User: A phenylalanine in one of the target's loops lies against the first two helices of a minibinder. The target is a ToxN/AbiQ family toxin from a type III toxin-antitoxin system of Eubacteriales.

Target sequence: MSIRFYEVNTDYIDYLSRHEKHLFRNSKPNQRNTRKYVGIVVTVHELNYFIPLSSYKPKHNRMREMVDFLKIRDYAVLNINNMLPVPEGFYTPLNFAKIKDKRYQQLLQAEYRIIKSRQELIRKNAKIVYNRKTDPNDHSALSKRCNNFLLLERLAKSYQAK

Starting binder: MTKEEVIDELKLFVAKALLAGSMGQEEQAEEYKKEAAKLVKESGLTKEEVEKNIKNVFKEYGYSEEDFKEFLKEFEELL

The two are predicted to dock like this:
Amino acid sequence: MSIRFYEVNTDYIDYLSRHEKHLFRNSKPNQRNTRKYVGIVVTVHELNYFIPLSSYKPKHNRMREMVDFLKIRDYAVLNINNMLPVPEGFYTPLNFAKIKDKRYQQLLQAEYRIIKSRQELIRKNAKIVYNRKTDPNDHSALSKRCNNFLLLERLAKSYQAK
Amino acid sequence: MTKEEVIDELKLFVAKALLAGSMGQEEQAEEYKKEAAKLVKESGLTKEEVEKNIKNVFKEYGYSEEDFKEFLKEFEELL
């Protein structure tokens, strides 16, 4: 399955953020462009996982690459520690042709080209991050900074059932 | 909480502030920074212990000495 960009239902993200405070919240209403997600990076318990894509912030993103933090040149960062499951019906593949802002479209296409070239690494790291967080014997700093994936999976299934 | 548990929690809140900032979530980054400051004020950790452990988080994440000093200046205003 090829990695793509997705849009995720904002009400669903809001729902998750109310129950897991470490999840990054939705963009403020006055933001021009909604946050995009990279997926599908792993499938567990019949749920597909997506990584939030963020614009590169020079002041905040001088961090080195780590298993859970990847850089897409100086365009974007991927926080795999903040990946999340999304049930069917609540994510939609991004159609580049429908993006009205031409600069934003071109930026996303450049990012996509790089993300696709790195997709095996992204999937490998997503599996590592998931396995580390869900291992009850793992007490590392990496595990502690990740979303509670098992909680998010329960929340996703509950949301799907409403 | 033991002293070691307090230090671990301090380091975790600082790390989460940095991660939230990397996502453009400035309000969440500030919330984590304030949680770290509250923990420090309630803890009895010395200034030297606080600075050493925050510096260690910055080193672990690959930040420069200048980045650490800028953060520390802002953090001390919360104490």
């Amino acid at each position: 399955m090829s990695i793509r960009f997705y849009e995720v239902n904002t009400d669903y993200i809001d729902y998750l953020s109310r129950h897991e405070k470490h999840l990054f919240r939705n963009s403020k209403p006055n933001q021009r462009n909604t946050r995009k997600y990279v997926g599908i990076v792993v499938t567990v318990h019949e749920l597909n996982y997506f990584i939030p894509l963020s614009s590169y912030k020079p002041k905040h993103n001088r961090m080195r690459e780590m298993v859970d933090f990847l850089k897409i040149r100086d365009y974007a960062v991927l926080n795999i520690n903040n990946m999340l499951p999304v049930p069917e019906g609540f994510y939609t593949p991004l159609n580049f042709a429908k993006i009205k802002d031409k600069r934003y479209q071109q930026l996303l296409q450049a990012e996509y080209r790089i993300i696709k070239s790195r997709q095996e690494l992204i999937r490998k790291n997503a599996k590592i991050v998931y396995n580390r967080k869900t291992d009850p014997n793992d007490h590392s700093a990496l595990s502690k900074r990740c979303n509670n994936f098992l909680l998010l999976e329960r929340l996703a299934k509950s949301y799907q059932a409403k | 909480m033991t002293k070691e548990e307090v230090i671990d929690e301090l380091k975790l809140f600082v790390a989460k502030a940095l991660l939230a900032g990397s996502m453009g979530q400035e309000e969440q980054a500030e919330e984590y920074k304030k949680e770290a400051a509250k923990l420090v004020k309630e803890s009895g950790l010395t200034k030297e212990e606080v600075e050493k452990n925050i510096k260690n988080v910055f080193k672990e994440y690959g930040y420069s000495e200048e980045d650490f000093k800028e953060f520390l200046k802002e953090f001390e205003e919360l104490l």

How do they fit together?

Expert: All structures and outcomes here are computed, with a model's assessment of the interface standing in for any experiment. That phenylalanine is target F24, contacted by binder L19, A20, M23 and Q28. Further along the binder, Y61 and Y63 lie against the target stretch from H60 to M66. Each variant is compared with the parent sequence, the best design so far.

User: What happens with K to Q at position 16 and G to S at position 21?

Expert: This variant is expected to be a much weaker binder. In the parent sequence, K16 only grazes target H22, K144 and R145, and G21 grazes target K57 and H60. The variant has no reliable placement, and such faint contacts don't explain why.

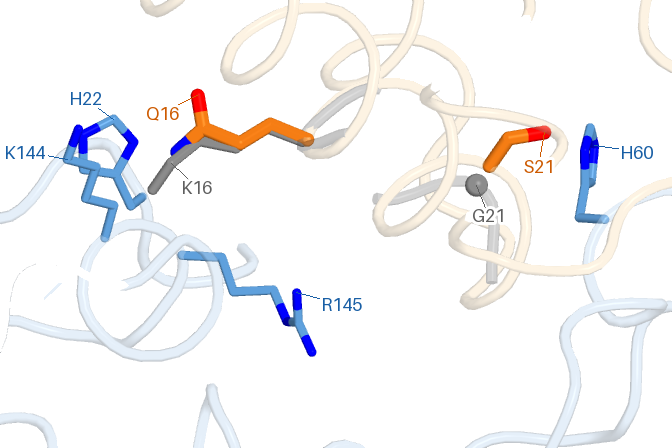
K to Q at position 16 and G to S at position 21 near target H22, H60, K144 and R145, with old side chains gray, new ones orange and target residues blue. The close-ups each come from a single predicted structure, whose polar contacts are dashed; only those that persist from model to model count as bonds in the text.

User: And G to W at position 62?

Expert: Much weaker binding is predicted. G62 sits in a binder loop, brushing target R62 and R64, and tryptophan leaves the pose uncertain. The loop may need backbone angles that glycine adopts most easily.

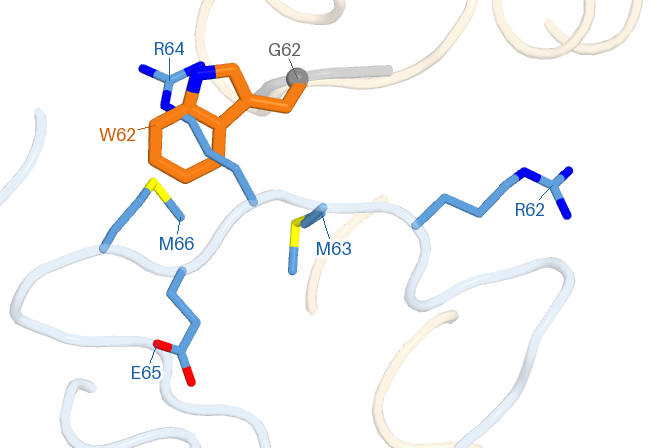
G to W at position 62, with target R62, M63 and R64.

User: What about S to G at position 22 with E to R at position 26?

Expert: The pair is expected to give a far weaker binder, with no dependable pose. Binder S22 hydrogen-bonds to target N79 and rests on F69, while E26 hydrogen-bonds to target H60. The mutations remove both bonding groups, so either could be responsible.

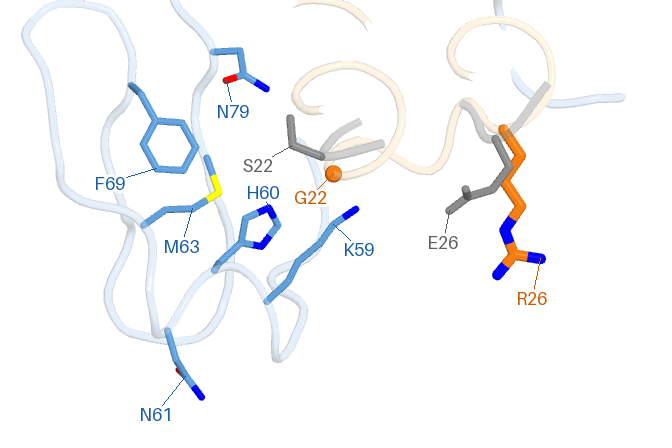
S to G at position 22 and E to R at position 26, with target H60, F69 and N79.

User: Y to F at position 61 and Y to L at position 63?

Expert: This is expected to be a stronger binder, and it becomes the parent sequence. F61, in helix 3, keeps tyrosine's packing on target M63 and M66 and its backbone bond to R64, but loses contact with R145. L63, in the following loop, still lies on target R62 and M63, while the bonds from binder positions 63 and 26 to target H60 disappear. Nonpolar side chains may suit this methionine-rich patch, though neither mutation can be credited alone.

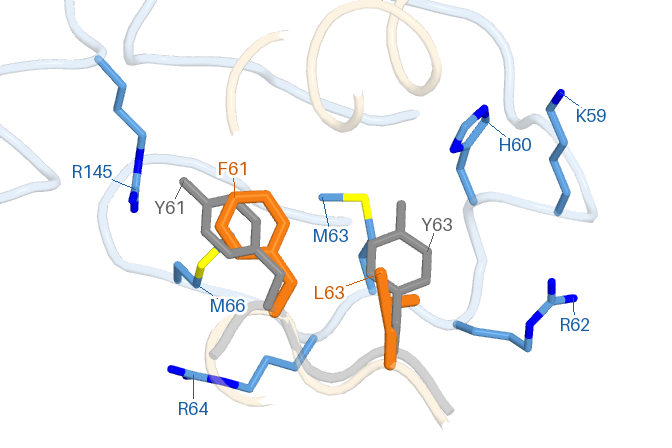
Y to F at position 61 and Y to L at position 63, with target H60, R62, M63, M66 and R145.

User: How about L to W at position 19 and E to W at position 26?

Expert: Predicted binding is much weaker. L19 packs against target F24 and R145, whereas E26 now hardly reaches target H60. The variant finds no convincing pose, perhaps because one of the broad, rigid rings does not fit.

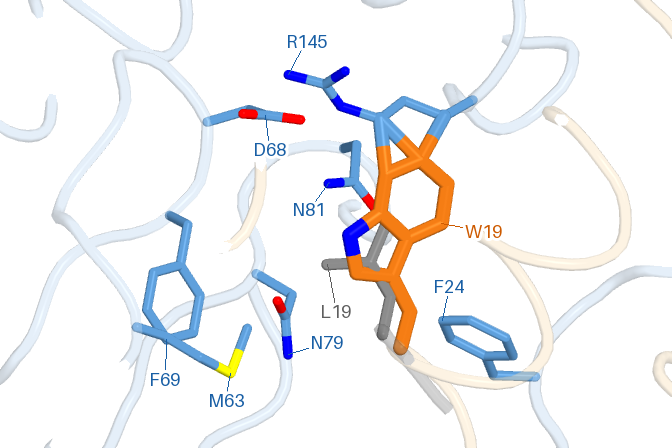
L to W at position 19, with target F24, F69 and R145.

User: And L to R at position 19?

Expert: A stronger binder is expected, and this mutation is carried forward. Where leucine touched target F24 and R145, arginine lies along target M63 and F69, forms a salt bridge with D68 and hydrogen-bonds to N81. Its flexible stem and charged tip suit that mixed surface. This apparently outweighs the like charge of nearby target R145 and the loss of binder A20 and Q28 packing on target F24.

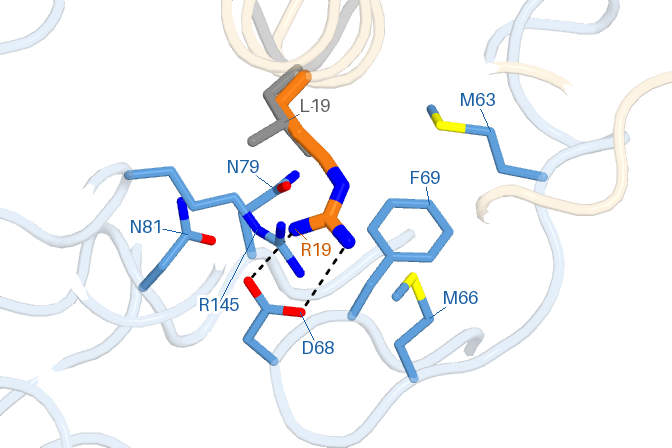
L to R at position 19, with target M63, D68, F69, N81 and R145.

User: What of S to G at position 22 with M to D at position 23?

Expert: Predicted binding is about unchanged, so the parent sequence stays. S22 gives up target H60, F69 and N79, and the glycine backbone bonds to target S55 instead. M23 packed on target F24, P52, N79 and N82, whereas D23 forms a salt bridge with target R35 and hydrogen-bonds to S55. The new polar contacts seem to offset the lost packing.

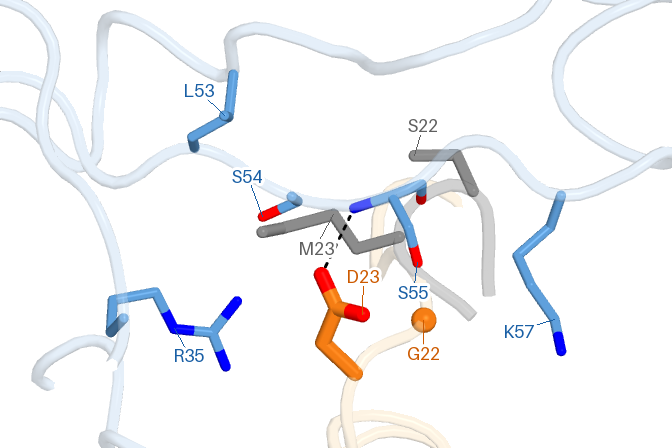
S to G at position 22 and M to D at position 23, with target R35, S54 and S55.

User: A to Y at position 15 with F to Y at position 61?

Expert: This variant is expected to be a weaker binder. A15 has no lasting target contact, and Y15 only skims target R145. Y61 keeps the contacts with target M63, R64 and M66, but both it and binder K16 lose the packing on target R145 seen in the current parent sequence. That loss may contribute.

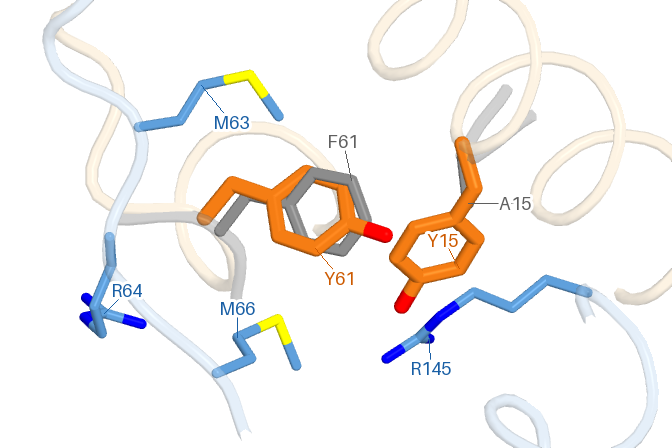
A to Y at position 15 and F to Y at position 61, with target M63, M66 and R145.

User: And A to Y at position 15 alone?

Expert: A much weaker binder is predicted, with no reliable pose. A large ring in place of this helix 1 alanine may crowd its surroundings. The contacts don't explain why it fares worse alone than alongside Y61.

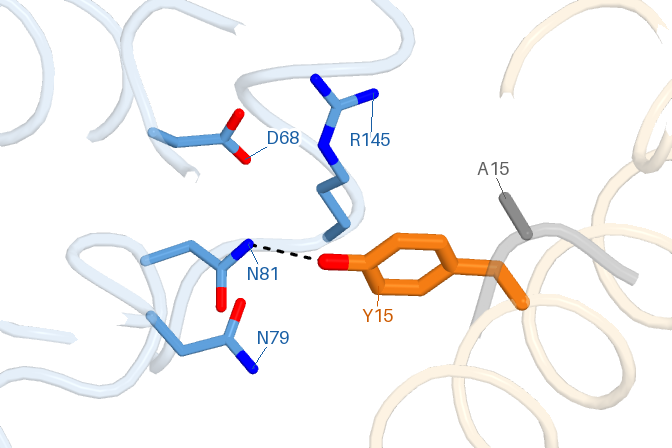
A to Y at position 15, with target D68, N81 and R145.

User: L to F at position 63?

Expert: Binding is expected to be far weaker. Leucine rests on target R62 and M63, and phenylalanine leaves the placement uncertain. Size alone is an unlikely reason, since the starting tyrosine fit here, but that ring also had a hydroxyl to bond with the backbone of target H60.

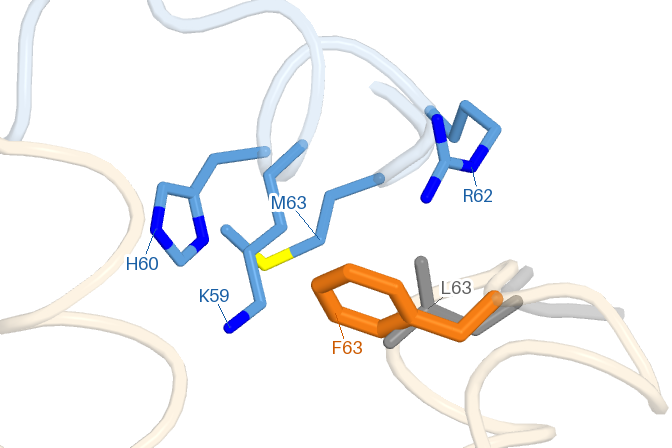
L to F at position 63, with target H60, R62 and M63.

User: What does S to H at position 22 do?

Expert: It is expected to make a weaker binder. Histidine bonds to the backbone of target H60 and packs on H60 and M63, abandoning serine's contacts with target F69 and N79. Binder R19 also loses its bond to target N81, and M23 leaves target P52 and N82. The larger side chain seems to displace its neighbours.

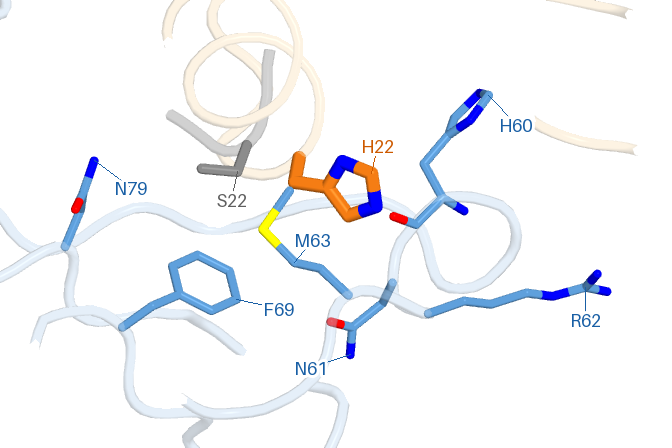
S to H at position 22, with target H60, M63, F69 and N79.

User: M to R at position 23 and E to K at position 27?

Expert: The prediction is a much weaker binder, without a settled pose. M23 nestles among target F24, P52, N79 and N82, while E27 has no persistent contact. Both mutations make the binder more positive, which may be unwelcome at a site rich in arginine and lysine.

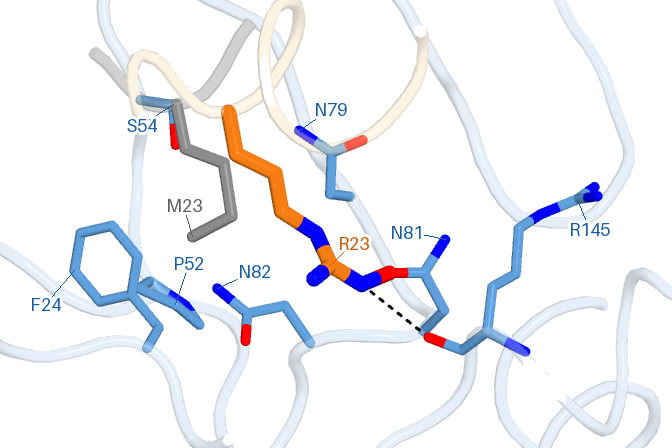
M to R at position 23, with target F24, P52, N79 and N82.

User: F to K at position 61?

Expert: This is expected to be a far weaker binder. F61 packs on target M63, M66 and R145, and the lysine variant cannot be placed with confidence. Losing the ring and bringing a positive charge near target R64 and R145 could both hurt.

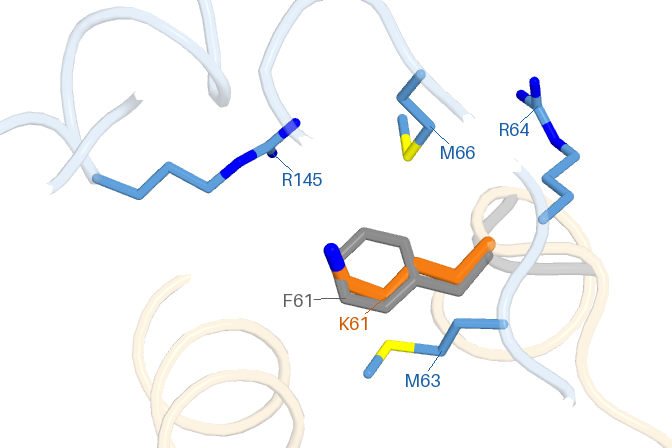
F to K at position 61, with target M63, R64, M66 and R145.

User: And L to N at position 18?

Expert: Much weaker binding is expected, and the pose is unresolved. L18 makes only glancing contact with target H60 and M63, too little to explain this. Asparagine is polar and a poor helix former, so it may unsettle helix 1.

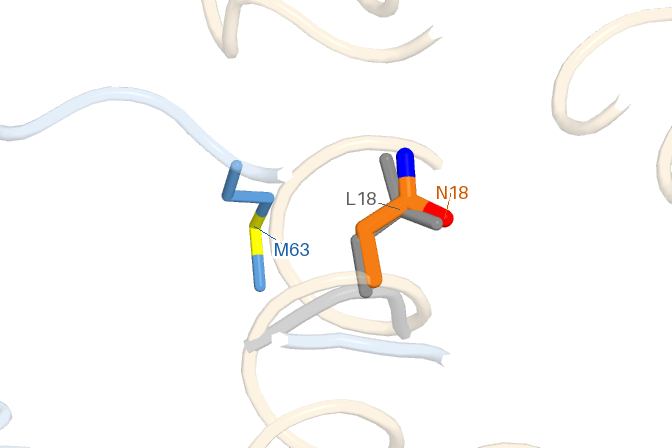
L to N at position 18, with target M63.

User: M to L at position 23 with E to T at position 27?

Expert: A weaker binder is predicted. L23 keeps target F24, N79 and the backbone bond to R35, and gains S54, but loses P52 and N82. Branched leucine may fill this spot less well than methionine. Position 27 stays out of steady contact, although threonine could affect helix 2.

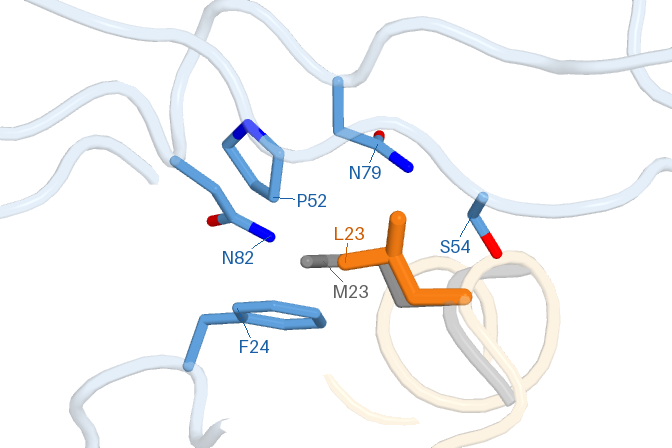
M to L at position 23, with target F24, P52, S54, N79 and N82.

User: S to G at position 22 together with F to Y at position 61?

Expert: The combination is expected to be a much weaker binder. G22 bonds to target H60 through its backbone but loses F69 and N79. Y61 holds target M63 and M66 but loses R145, and binder M23 slips off target P52 and N82. The loss may be spread across both regions.

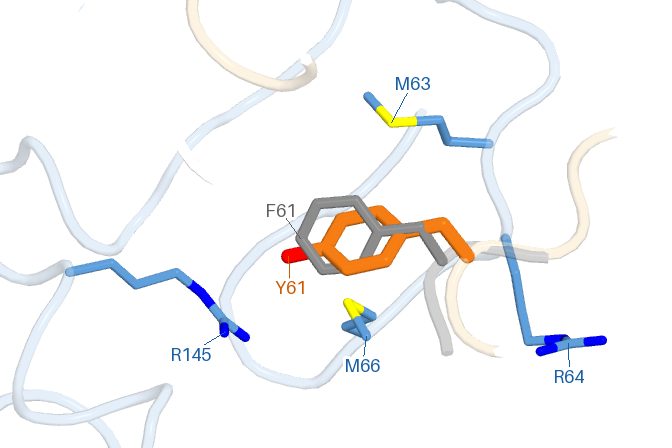
F to Y at position 61, with target M63, M66 and R145.

User: Q to D at position 25 and L to N at position 63?

Expert: Predicted binding falls sharply, and no trustworthy pose emerges. Q25, in a binder loop, packs on target F24 and bonds to the backbone of R25, while L63 covers target R62 and M63. Aspartate may be too short for the first role, and asparagine too polar for the second.

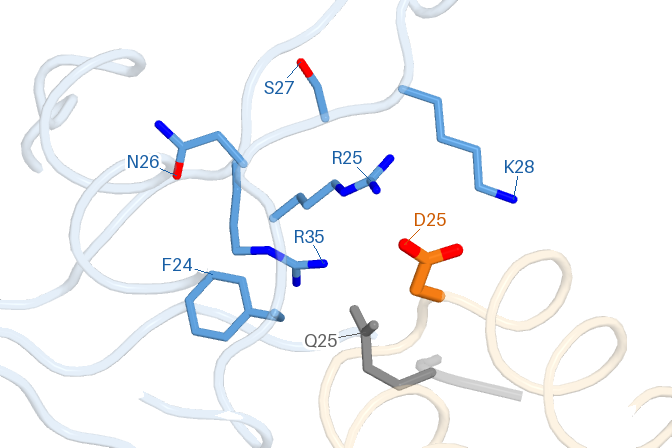
Q to D at position 25, with target F24, R25 and N26.

User: Which design comes out best, and what does this target want?

Expert: The best carries L to R at position 19, Y to F at position 61 and Y to L at position 63. It is expected to be a much stronger binder than the start, with a confidently predicted interface.

Final binder: MTKEEVIDELKLFVAKALRAGSMGQEEQAEEYKKEAAKLVKESGLTKEEVEKNIKNVFKEFGLSEEDFKEFLKEFEELL

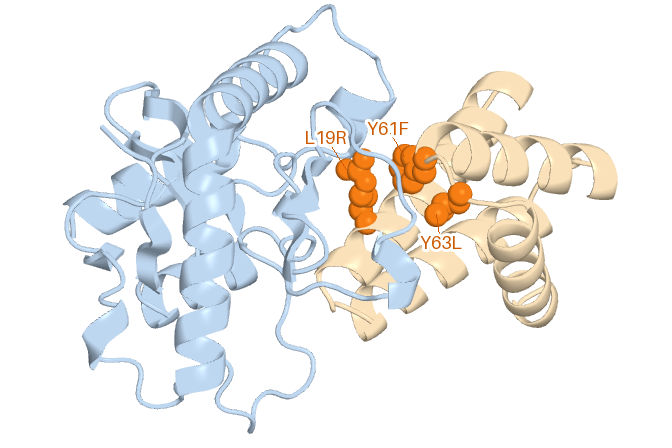
The whole final complex, with the target pale blue, the binder pale orange and the side chains changed from the start as orange spheres.

The predictions favor a binder that grips two regions. On helix 1, they favor arginine at position 19 to reach target D68 and N81, a small serine at 22 to bond with target N79, and methionine at 23 against target F24 and P52, supported by binder Q25. Glycine at 22 with aspartate at 23 is a comparable alternative, turned toward target R35 and S55. In the second region, they favor phenylalanine at 61 and leucine at 63 over target M63 and its neighbours, with glycine between them.

The predictions disfavor tyrosine at 15, asparagine at 18, histidine at 22, lysine at 61, tryptophan at 62 and phenylalanine at 63. On this largely basic site, added positive charge is favored only where it finds an acidic partner, as binder R19 does in target D68.